The target was the DUF721 domain-containing protein of Thermoflexibacter ruber.

Target sequence, possibly a single domain of the protein: MRQSEVSSLGEAIDAYLKAYRLKDRYQEAGIVVSWTELMGAPIARYTQRIFIKNKTLFVEISSAPLKNELLMSKNQIIKILNQNAGGNLVEEVIFL

Starting nanobody, numbered sequentially like the target: QVQLVESGGGLVQAGGSLRLSCAASGSTSSINVYGWYRQAPGKQRDFLAVILSAGGTDYADSVKGRFTISRDNAKNTAYLQMNSLKVEDTAVYYCAAIQFGGGRFEYWGQGTQVTVSS

The predicted pose of the binder on its target:
């Protein structure tokens, strides 16, 4: 990402990092809410950690049988998540 | 769309047994996950049991050994066999289902009352 030519270099870097981190946290919170609301209580119970990086959604599932169940439906899960977001937010899902 | 209808609730004496049914209707796609939950007055909805399409199950510690979840995929129906019932089991019992092929993943029934008297 290209750095802005403003004030002192240190101040510009700090502002950039704060804006970037707020954006990241907002995106992660939105994904967690979408996952929980869309997948429902039976699946949310076993979801330990969820985050998105470069349009890849990482979901840690504490049940191996459920992880296998979700893998079999991965494309439908991606489709529904993107439909709810109104865009192409997720291109891939990896179950940890 | 999927509709879930619970049945089999009622009044039973402590130590008794009940079998709840959850019949799924609507969309022809198979249900991926069934779950059973309950809610006593003034309490949050509690997890009881879950069963996956391949038959894997999990239970809340409070009901292990007393409750058994099962499913009949040909009938699109899940069951909860409840044995050795206690007064503390008194609640409204809810069936939940997850279906990934539909437009919405999670569906809930309207619940069935189970009352255990001493």
């Amino acid at each position: 990402m290209r750095q802005s030519e403003v004030s002192s270099l240190g101040e510009a870097i700090d502002a950039y990092l704060k804006a970037y981190r707020l954006k990241d946290r907002y995106q992660e919170a939105g994904i967690v809410v979408s996952w929980t609301e869309l997948m429902g209580a039976p699946i949310a119970r076993y979801t330990q950690r969820i985050f998105i990086k470069n349009k890849t959604l990482f979901v840690e599932i504490s049940s191996a049988p459920l992880k296998n169940e979700l893998l079999m439906s991965k494309n439908q899960i991606i489709k529904i998540l993107n439909q709810n977001a109104g865009g192409n937010l997720v291109e891939e899902v990896i179950f940890l | 769309q999927v509709q879930l209808v619970e049945s089999g609730g009622g009044l039973v004496q402590a130590g008794g047994s009940l079998r709840l049914s959850c019949a799924a209707s609507g969309s022809t796609s198979s249900i991926n996950v069934y779950g059973w939950y309950r809610q006593a007055p003034g309490k949050q909805r509690d997890f009881l049991a879950v069963i996956l399409s391949a038959g894997g199950t999990d239970y809340a510690d409070s009901v292990k050994g007393r409750f058994t979840i099962s499913r009949d995929n040909a009938k699109n129906t899940a069951y909860l066999q409840m044995n050795s019932l206690k007064v503390e089991d008194t609640a409204v019992y809810y069936c939940a289902a997850i279906q990934f092929g539909g437009g919405r993943f999670e569906y809930w029934g309207q619940g069935t009352q189970v009352t255990v008297s001493s």

Every structure and binding outcome below was a prediction from a modelled interface, and none was measured.

## Candidate 1: F100L and F105K

Owing to F100L and F105K, the predicted complex weakened greatly. In the starting design, which was the first parent, these CDR3 rings lay against the target's helices: F100 against I43, L70, S73 and I77, and F105 against L38, M39, I77 and I80. The candidate could not be placed reliably, and the swaps' effects could not be separated.

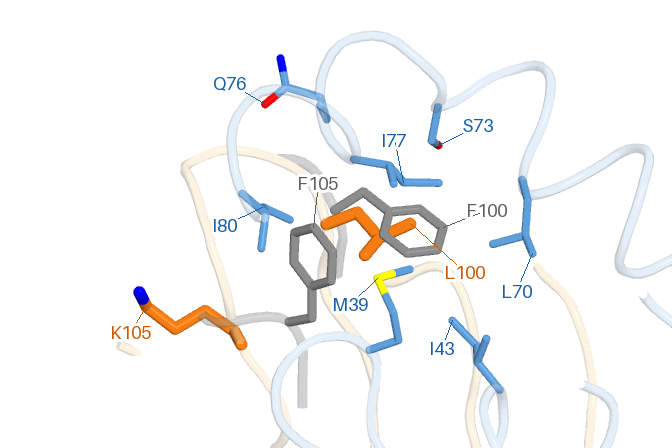
F100L and F105K near target M39, I43, L70, I77 and I80, with old side chains gray, new ones orange and target residues blue. In every panel, a dashed line is a polar contact in that particular model; the text follows the consensus of the predictions, so the two can differ.

## Candidate 2: F100L

When F100L was made alone, the binder was predicted to bind far worse, with no dependable pose. Leucine kept the hydrophobic character but lacked the broad, flat ring, which suggested that the target surface around I43, L70 and I77 required a particular shape.

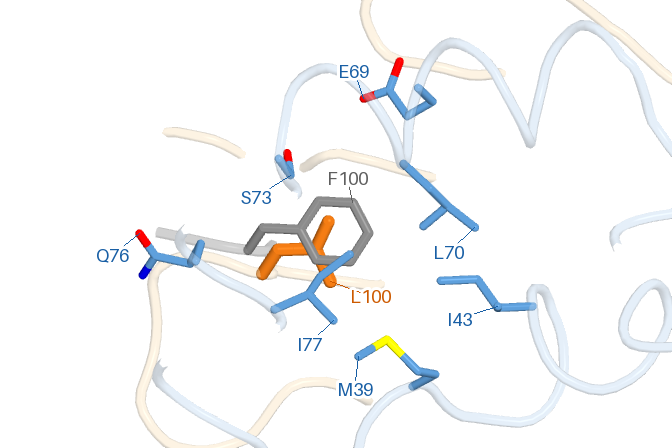
F100L beside target I43, L70, S73 and I77.

## Candidate 3: V33Y and D58W

The pair V33Y and D58W was expected to weaken the complex severely. In CDR1, V33 had only grazed target P42, while D58 in CDR2 had rested on target Y46 and hydrogen-bonded to it. No credible arrangement emerged; crowding by either new ring, or loss of the aspartate's bond, could have been responsible.

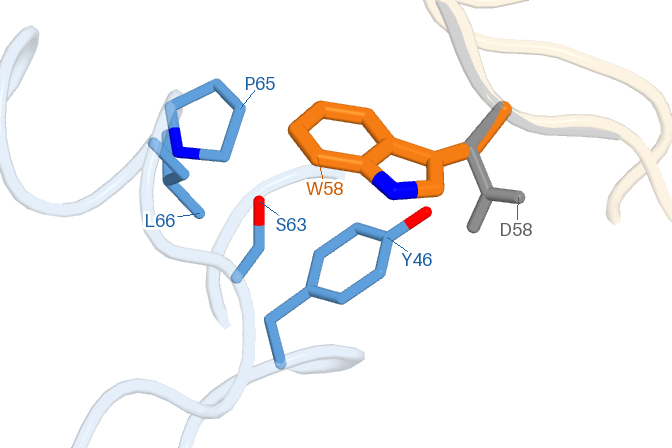
D58W laid onto the parent's pose, near target Y46, P65 and L66.

## Candidate 4: F100L and E106Q

With F100L and E106Q, the modelled complex became far weaker and its geometry uncertain. The CDR3 residue E106 had contacted target G40 and hydrogen-bonded to the backbone of A41. Because F100L was already damaging alone, the result said little about removing the glutamate's charge.

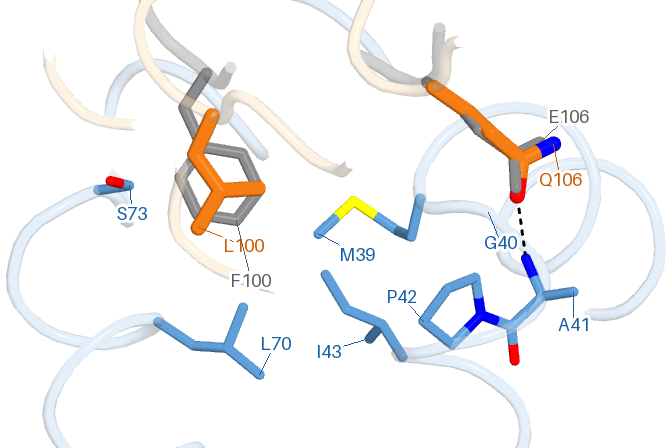
F100L and E106Q with target G40, A41, I43 and L70.

## Candidate 5: D58N and F105L

Once D58N and F105L were introduced, predicted binding was much poorer, and the binder found no settled position. Asparagine removed the charge from the partner of target Y46, while leucine reduced the side chain facing target L38, M39, I77 and I80. This candidate alone could not show which mattered.

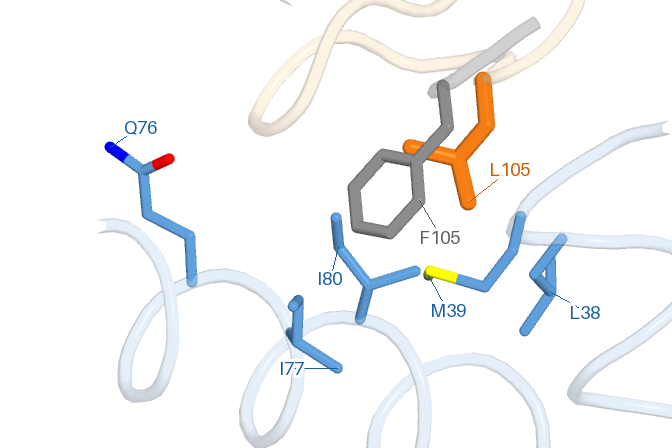
F105L near target L38, M39, I77 and I80.

## Candidate 6: N32D and S53Y

Together, N32D and S53Y were expected to destabilize the complex sharply. Both N32 in CDR1 and S53 in CDR2 had hydrogen-bonded to target E69. Aspartate could have repelled that glutamate and tyrosine could have crowded it, but no trustworthy pose was available to test either idea.

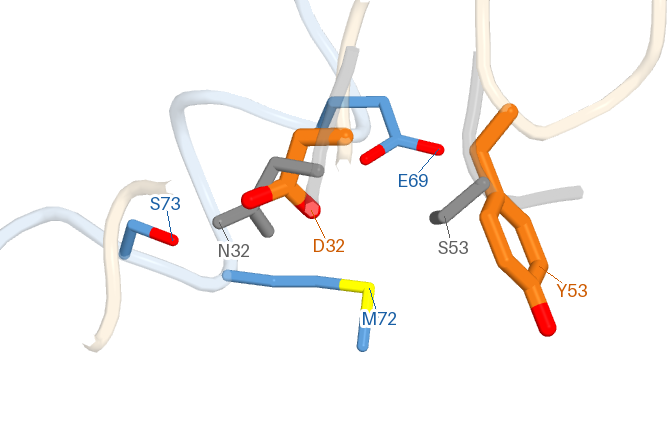
N32D and S53Y around target E69, M72 and S73.

## Candidate 7: F100S

Owing to F100S, the computed complex weakened drastically and had no well-defined geometry. The small, polar serine presumably left bare the hydrophobic target residues I43, L70 and I77 that the ring had covered.

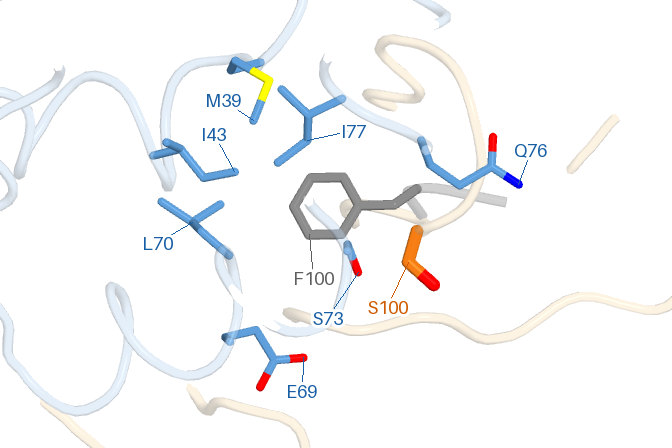
F100S laid onto the parent's pose, near target I43, L70 and I77.

## Candidate 8: F100Y

With F100Y in place, the binder was predicted to bind far worse and could not be positioned with confidence. Aromaticity was therefore insufficient. The added hydroxyl may have lacked room or a polar partner among target I43, L70 and I77.

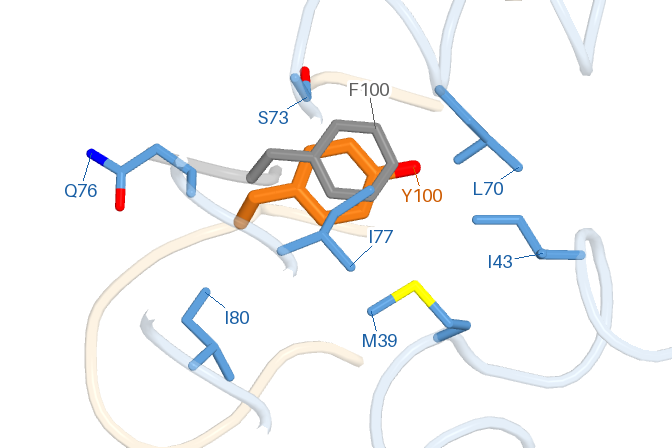
F100Y among target M39, I43, L70, S73 and I77.

## Candidate 9: N32Y

The swap N32Y was expected to weaken the complex greatly, and it yielded no reliable pose. The compact amide had hydrogen-bonded to target E69, whereas tyrosine held its donor group much farther from the backbone, probably too far to reproduce that bond.

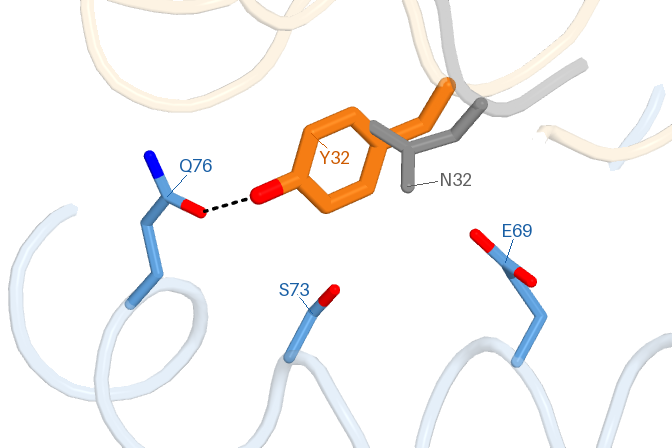
N32Y near target E69, S73 and Q76.

## Candidate 10: N32K

As a result of N32K, the predicted complex again became far weaker, leaving the binder's placement unresolved. Lysine offered a charge complementary to target E69, yet it fared as poorly as tyrosine. The site appeared to favor a short, neutral hydrogen-bond donor.

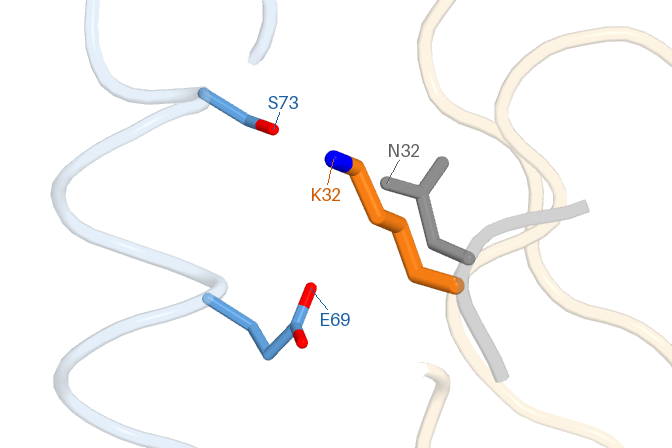
N32K near target E69 and S73.

## Candidate 11: G56D and I98V

When G56D and I98V were made, the binder was predicted to bind better, and this candidate became the parent. In CDR2, G56 had lacked a steady contact, whereas D56 rested against target P65. In CDR3, the shorter V98 kept the isoleucine's contacts with target P42 and I43. Binder W108 also reached target A41, although F100 lost target I43. Either added surface or an easier fit could have helped, as neither swap was tested alone.

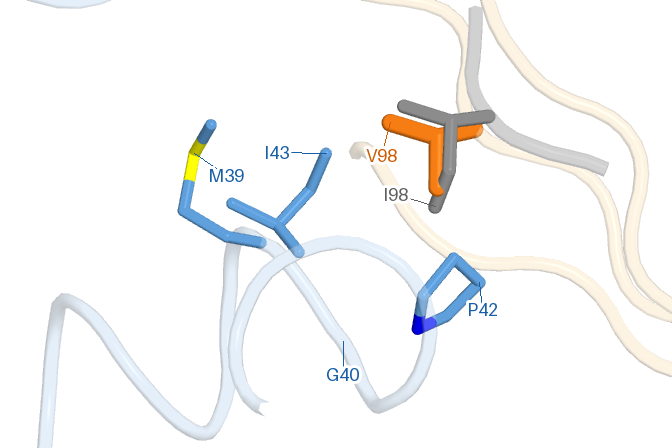
I98V beside target P42 and I43.

## Candidate 12: V33I

The swap V33I was expected to strengthen the complex, and it was carried forward into a new parent. Valine had only brushed target P42 and I43, but the slightly longer isoleucine packed against I43. Binder F100 regained target I43, while V98 lost it and framework Y37 lost target P42. The extra carbon plausibly filled a small hydrophobic gap.

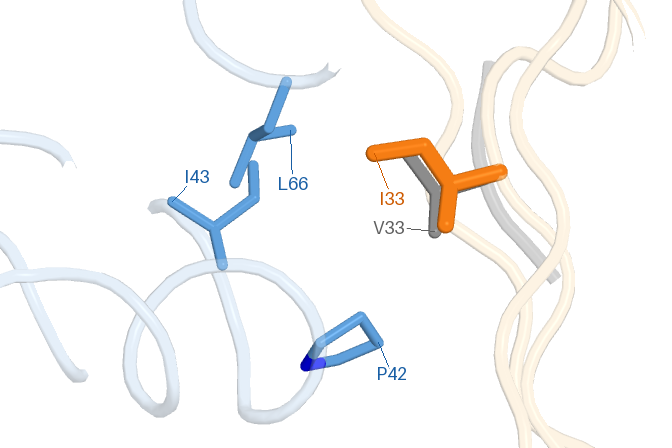
V33I near target P42, I43 and L66.

## Candidate 13: F105L

After F105L, the modelled complex remained about as strong as before, and the parent was retained. Leucine kept contact with target L38, M39 and I80 but not I77, so the ring seemed dispensable. This cast suspicion on D58N in candidate 5, although that candidate had a different parent.

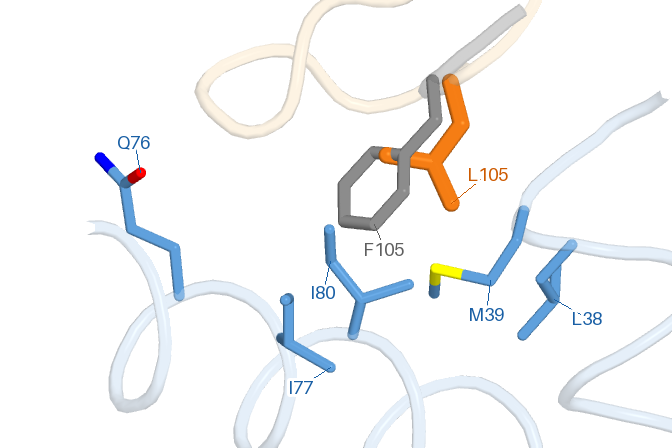
F105L facing target L38, M39, I77 and I80.

## Candidate 14: A96Y

When A96Y was introduced, the binder was predicted to bind worse. At the base of CDR3, tyrosine pressed against target P42, which alanine had scarcely reached. However, binder V98 lost P42 and V50 lost target Y46, suggesting that the bulky ring gained its contact by displacing others.

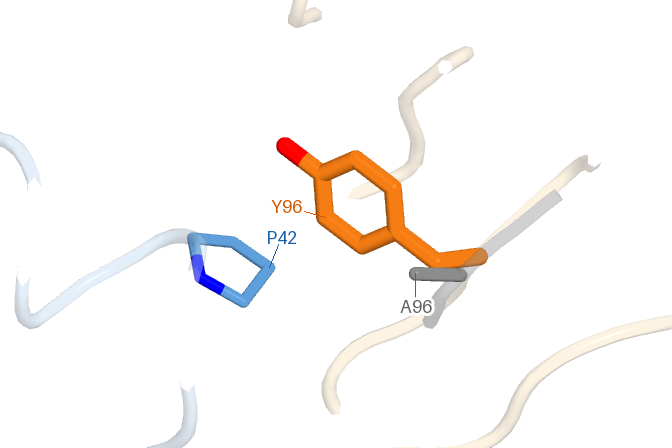
A96Y beside target P42.

## Candidate 15: A54S and F100I

The combination of A54S and F100I was expected to weaken the complex substantially. In CDR2, S54 remained peripheral, skimming target P65 as well as E69. The parent's F100 had by then spanned target M39, I43, L70, S73, Q76 and I77, of which isoleucine kept only I43 and S73.

Binder D58 exchanged its hydrogen bond to target Y46 for a salt bridge with R45, and V98 regained target I43. Meanwhile, L52 lost target P65 and S53 lost a backbone hydrogen bond with target E69. The earlier swaps at position 100 made F100I the likelier cause, though it was not isolated.

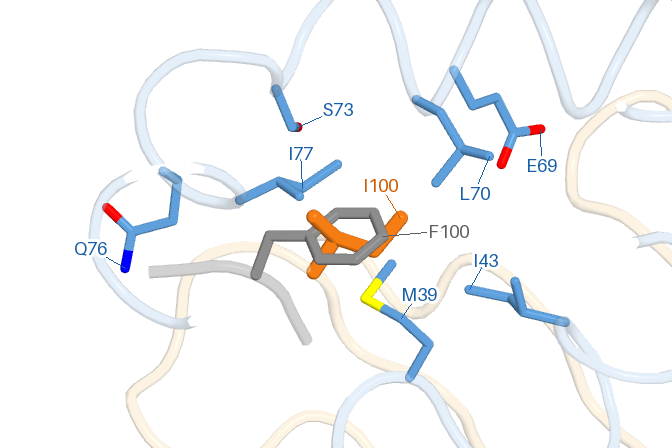
F100I among target M39, I43, L70, S73, Q76 and I77.

## Candidate 16: F105M

With F105M, the predicted complex stayed essentially as strong as the parent's, and the swap was not kept. Like leucine, the flexible methionine touched target L38, M39 and I80 while giving up I77. The exact shape of this side chain apparently mattered little.

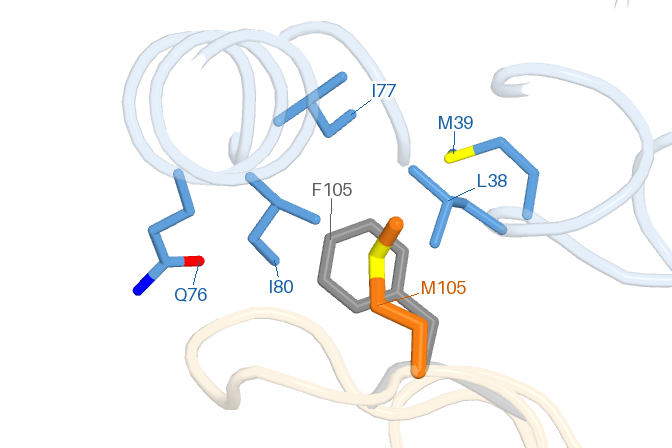
F105M near target L38, M39, I77 and I80.

## Candidate 17: F100E

Once F100E was made, the binder was predicted to bind far worse, with no convincing pose. Glutamate replaced the ring with a negative charge facing a largely hydrophobic patch near target E69. Burying that charge probably added to the cost of losing phenylalanine's fit.

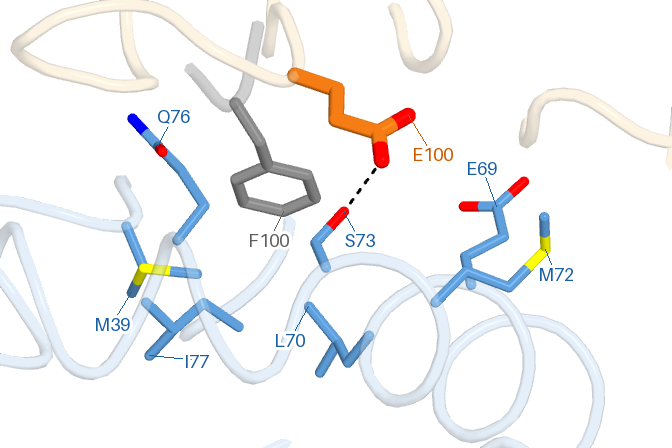
F100E near target M39, E69, L70 and I77.

## Candidate 18: F105G

The swap F105G was expected to strengthen the complex, and this candidate became the parent. Glycine gave up the packing against target L38, M39, I77 and I80, retaining only a glancing contact with L38, so the contacts did not explain the gain. Greater backbone freedom in CDR3, unavailable to leucine or methionine, was one possible reason.

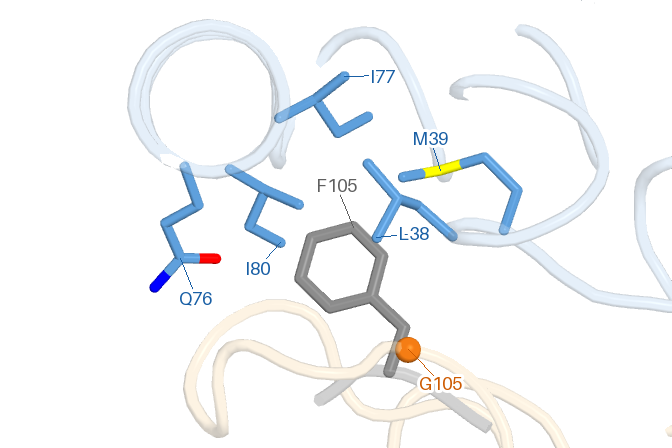
F105G opposite target L38, M39, I77 and I80.

## Candidate 19: S29F

Following S29F, the computed complex was about as strong as before, and the parent stood. Neither serine nor phenylalanine at this CDR1 position touched the target consistently. Binder W108 gained a contact with target A41, without evident benefit.

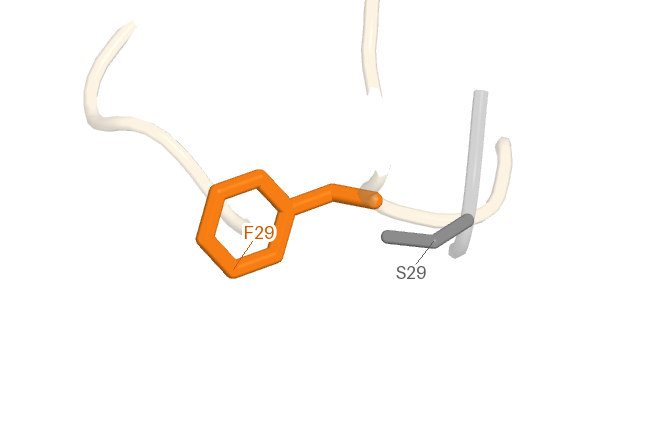
S29F, with no target residue close enough to be drawn.

## The resulting design

The best design was candidate 18, which carried V33I, G56D, I98V and F105G. It was predicted to bind far better than the starting nanobody, through a confidently modelled interface.

Its sequence was: QVQLVESGGGLVQAGGSLRLSCAASGSTSSINIYGWYRQAPGKQRDFLAVILSAGDTDYADSVKGRFTISRDNAKNTAYLQMNSLKVEDTAVYYCAAVQFGGGRGEYWGQGTQVTVSS

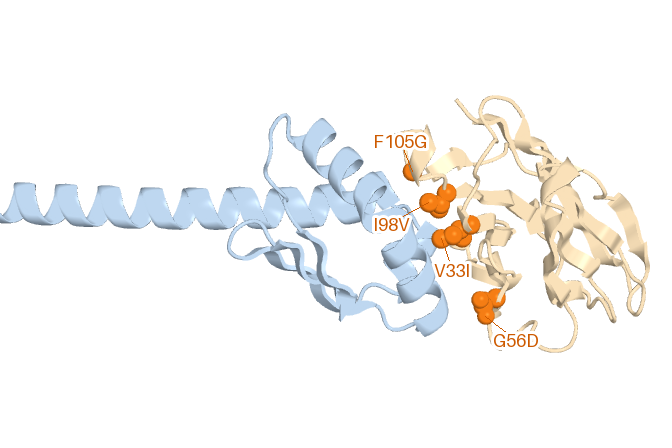
The whole final complex, with the target pale blue, the binder pale orange and side chains differing from the start as orange spheres.

The predictions favored, above all, phenylalanine at binder position 100, spread across the helical target surface of M39, I43, L70, S73, Q76 and I77. Every candidate with an aliphatic, polar, charged or tyrosine replacement fared far worse. Around target P42 and I43, they favored modest hydrophobic side chains, namely I33 and V98, with a small residue at 96.

The favored design also kept short polar partners for the target: N32 and S53 for E69, and D58 for Y46, although S53 and D58 were only altered alongside other swaps. Binder E106 bonded to the backbone of target A41. Further packing came from binder Y37 on target A41, F47 on R45, V50 on Y46, L52 on P65 and L66, and D56 on P65.

The predictions argued against long or bulky residues at binder position 32 and against tyrosine at 96, and showed no reward for a ring at 29. At 105 they preferred glycine to the large hydrophobic residues tried, even though those covered more of the target.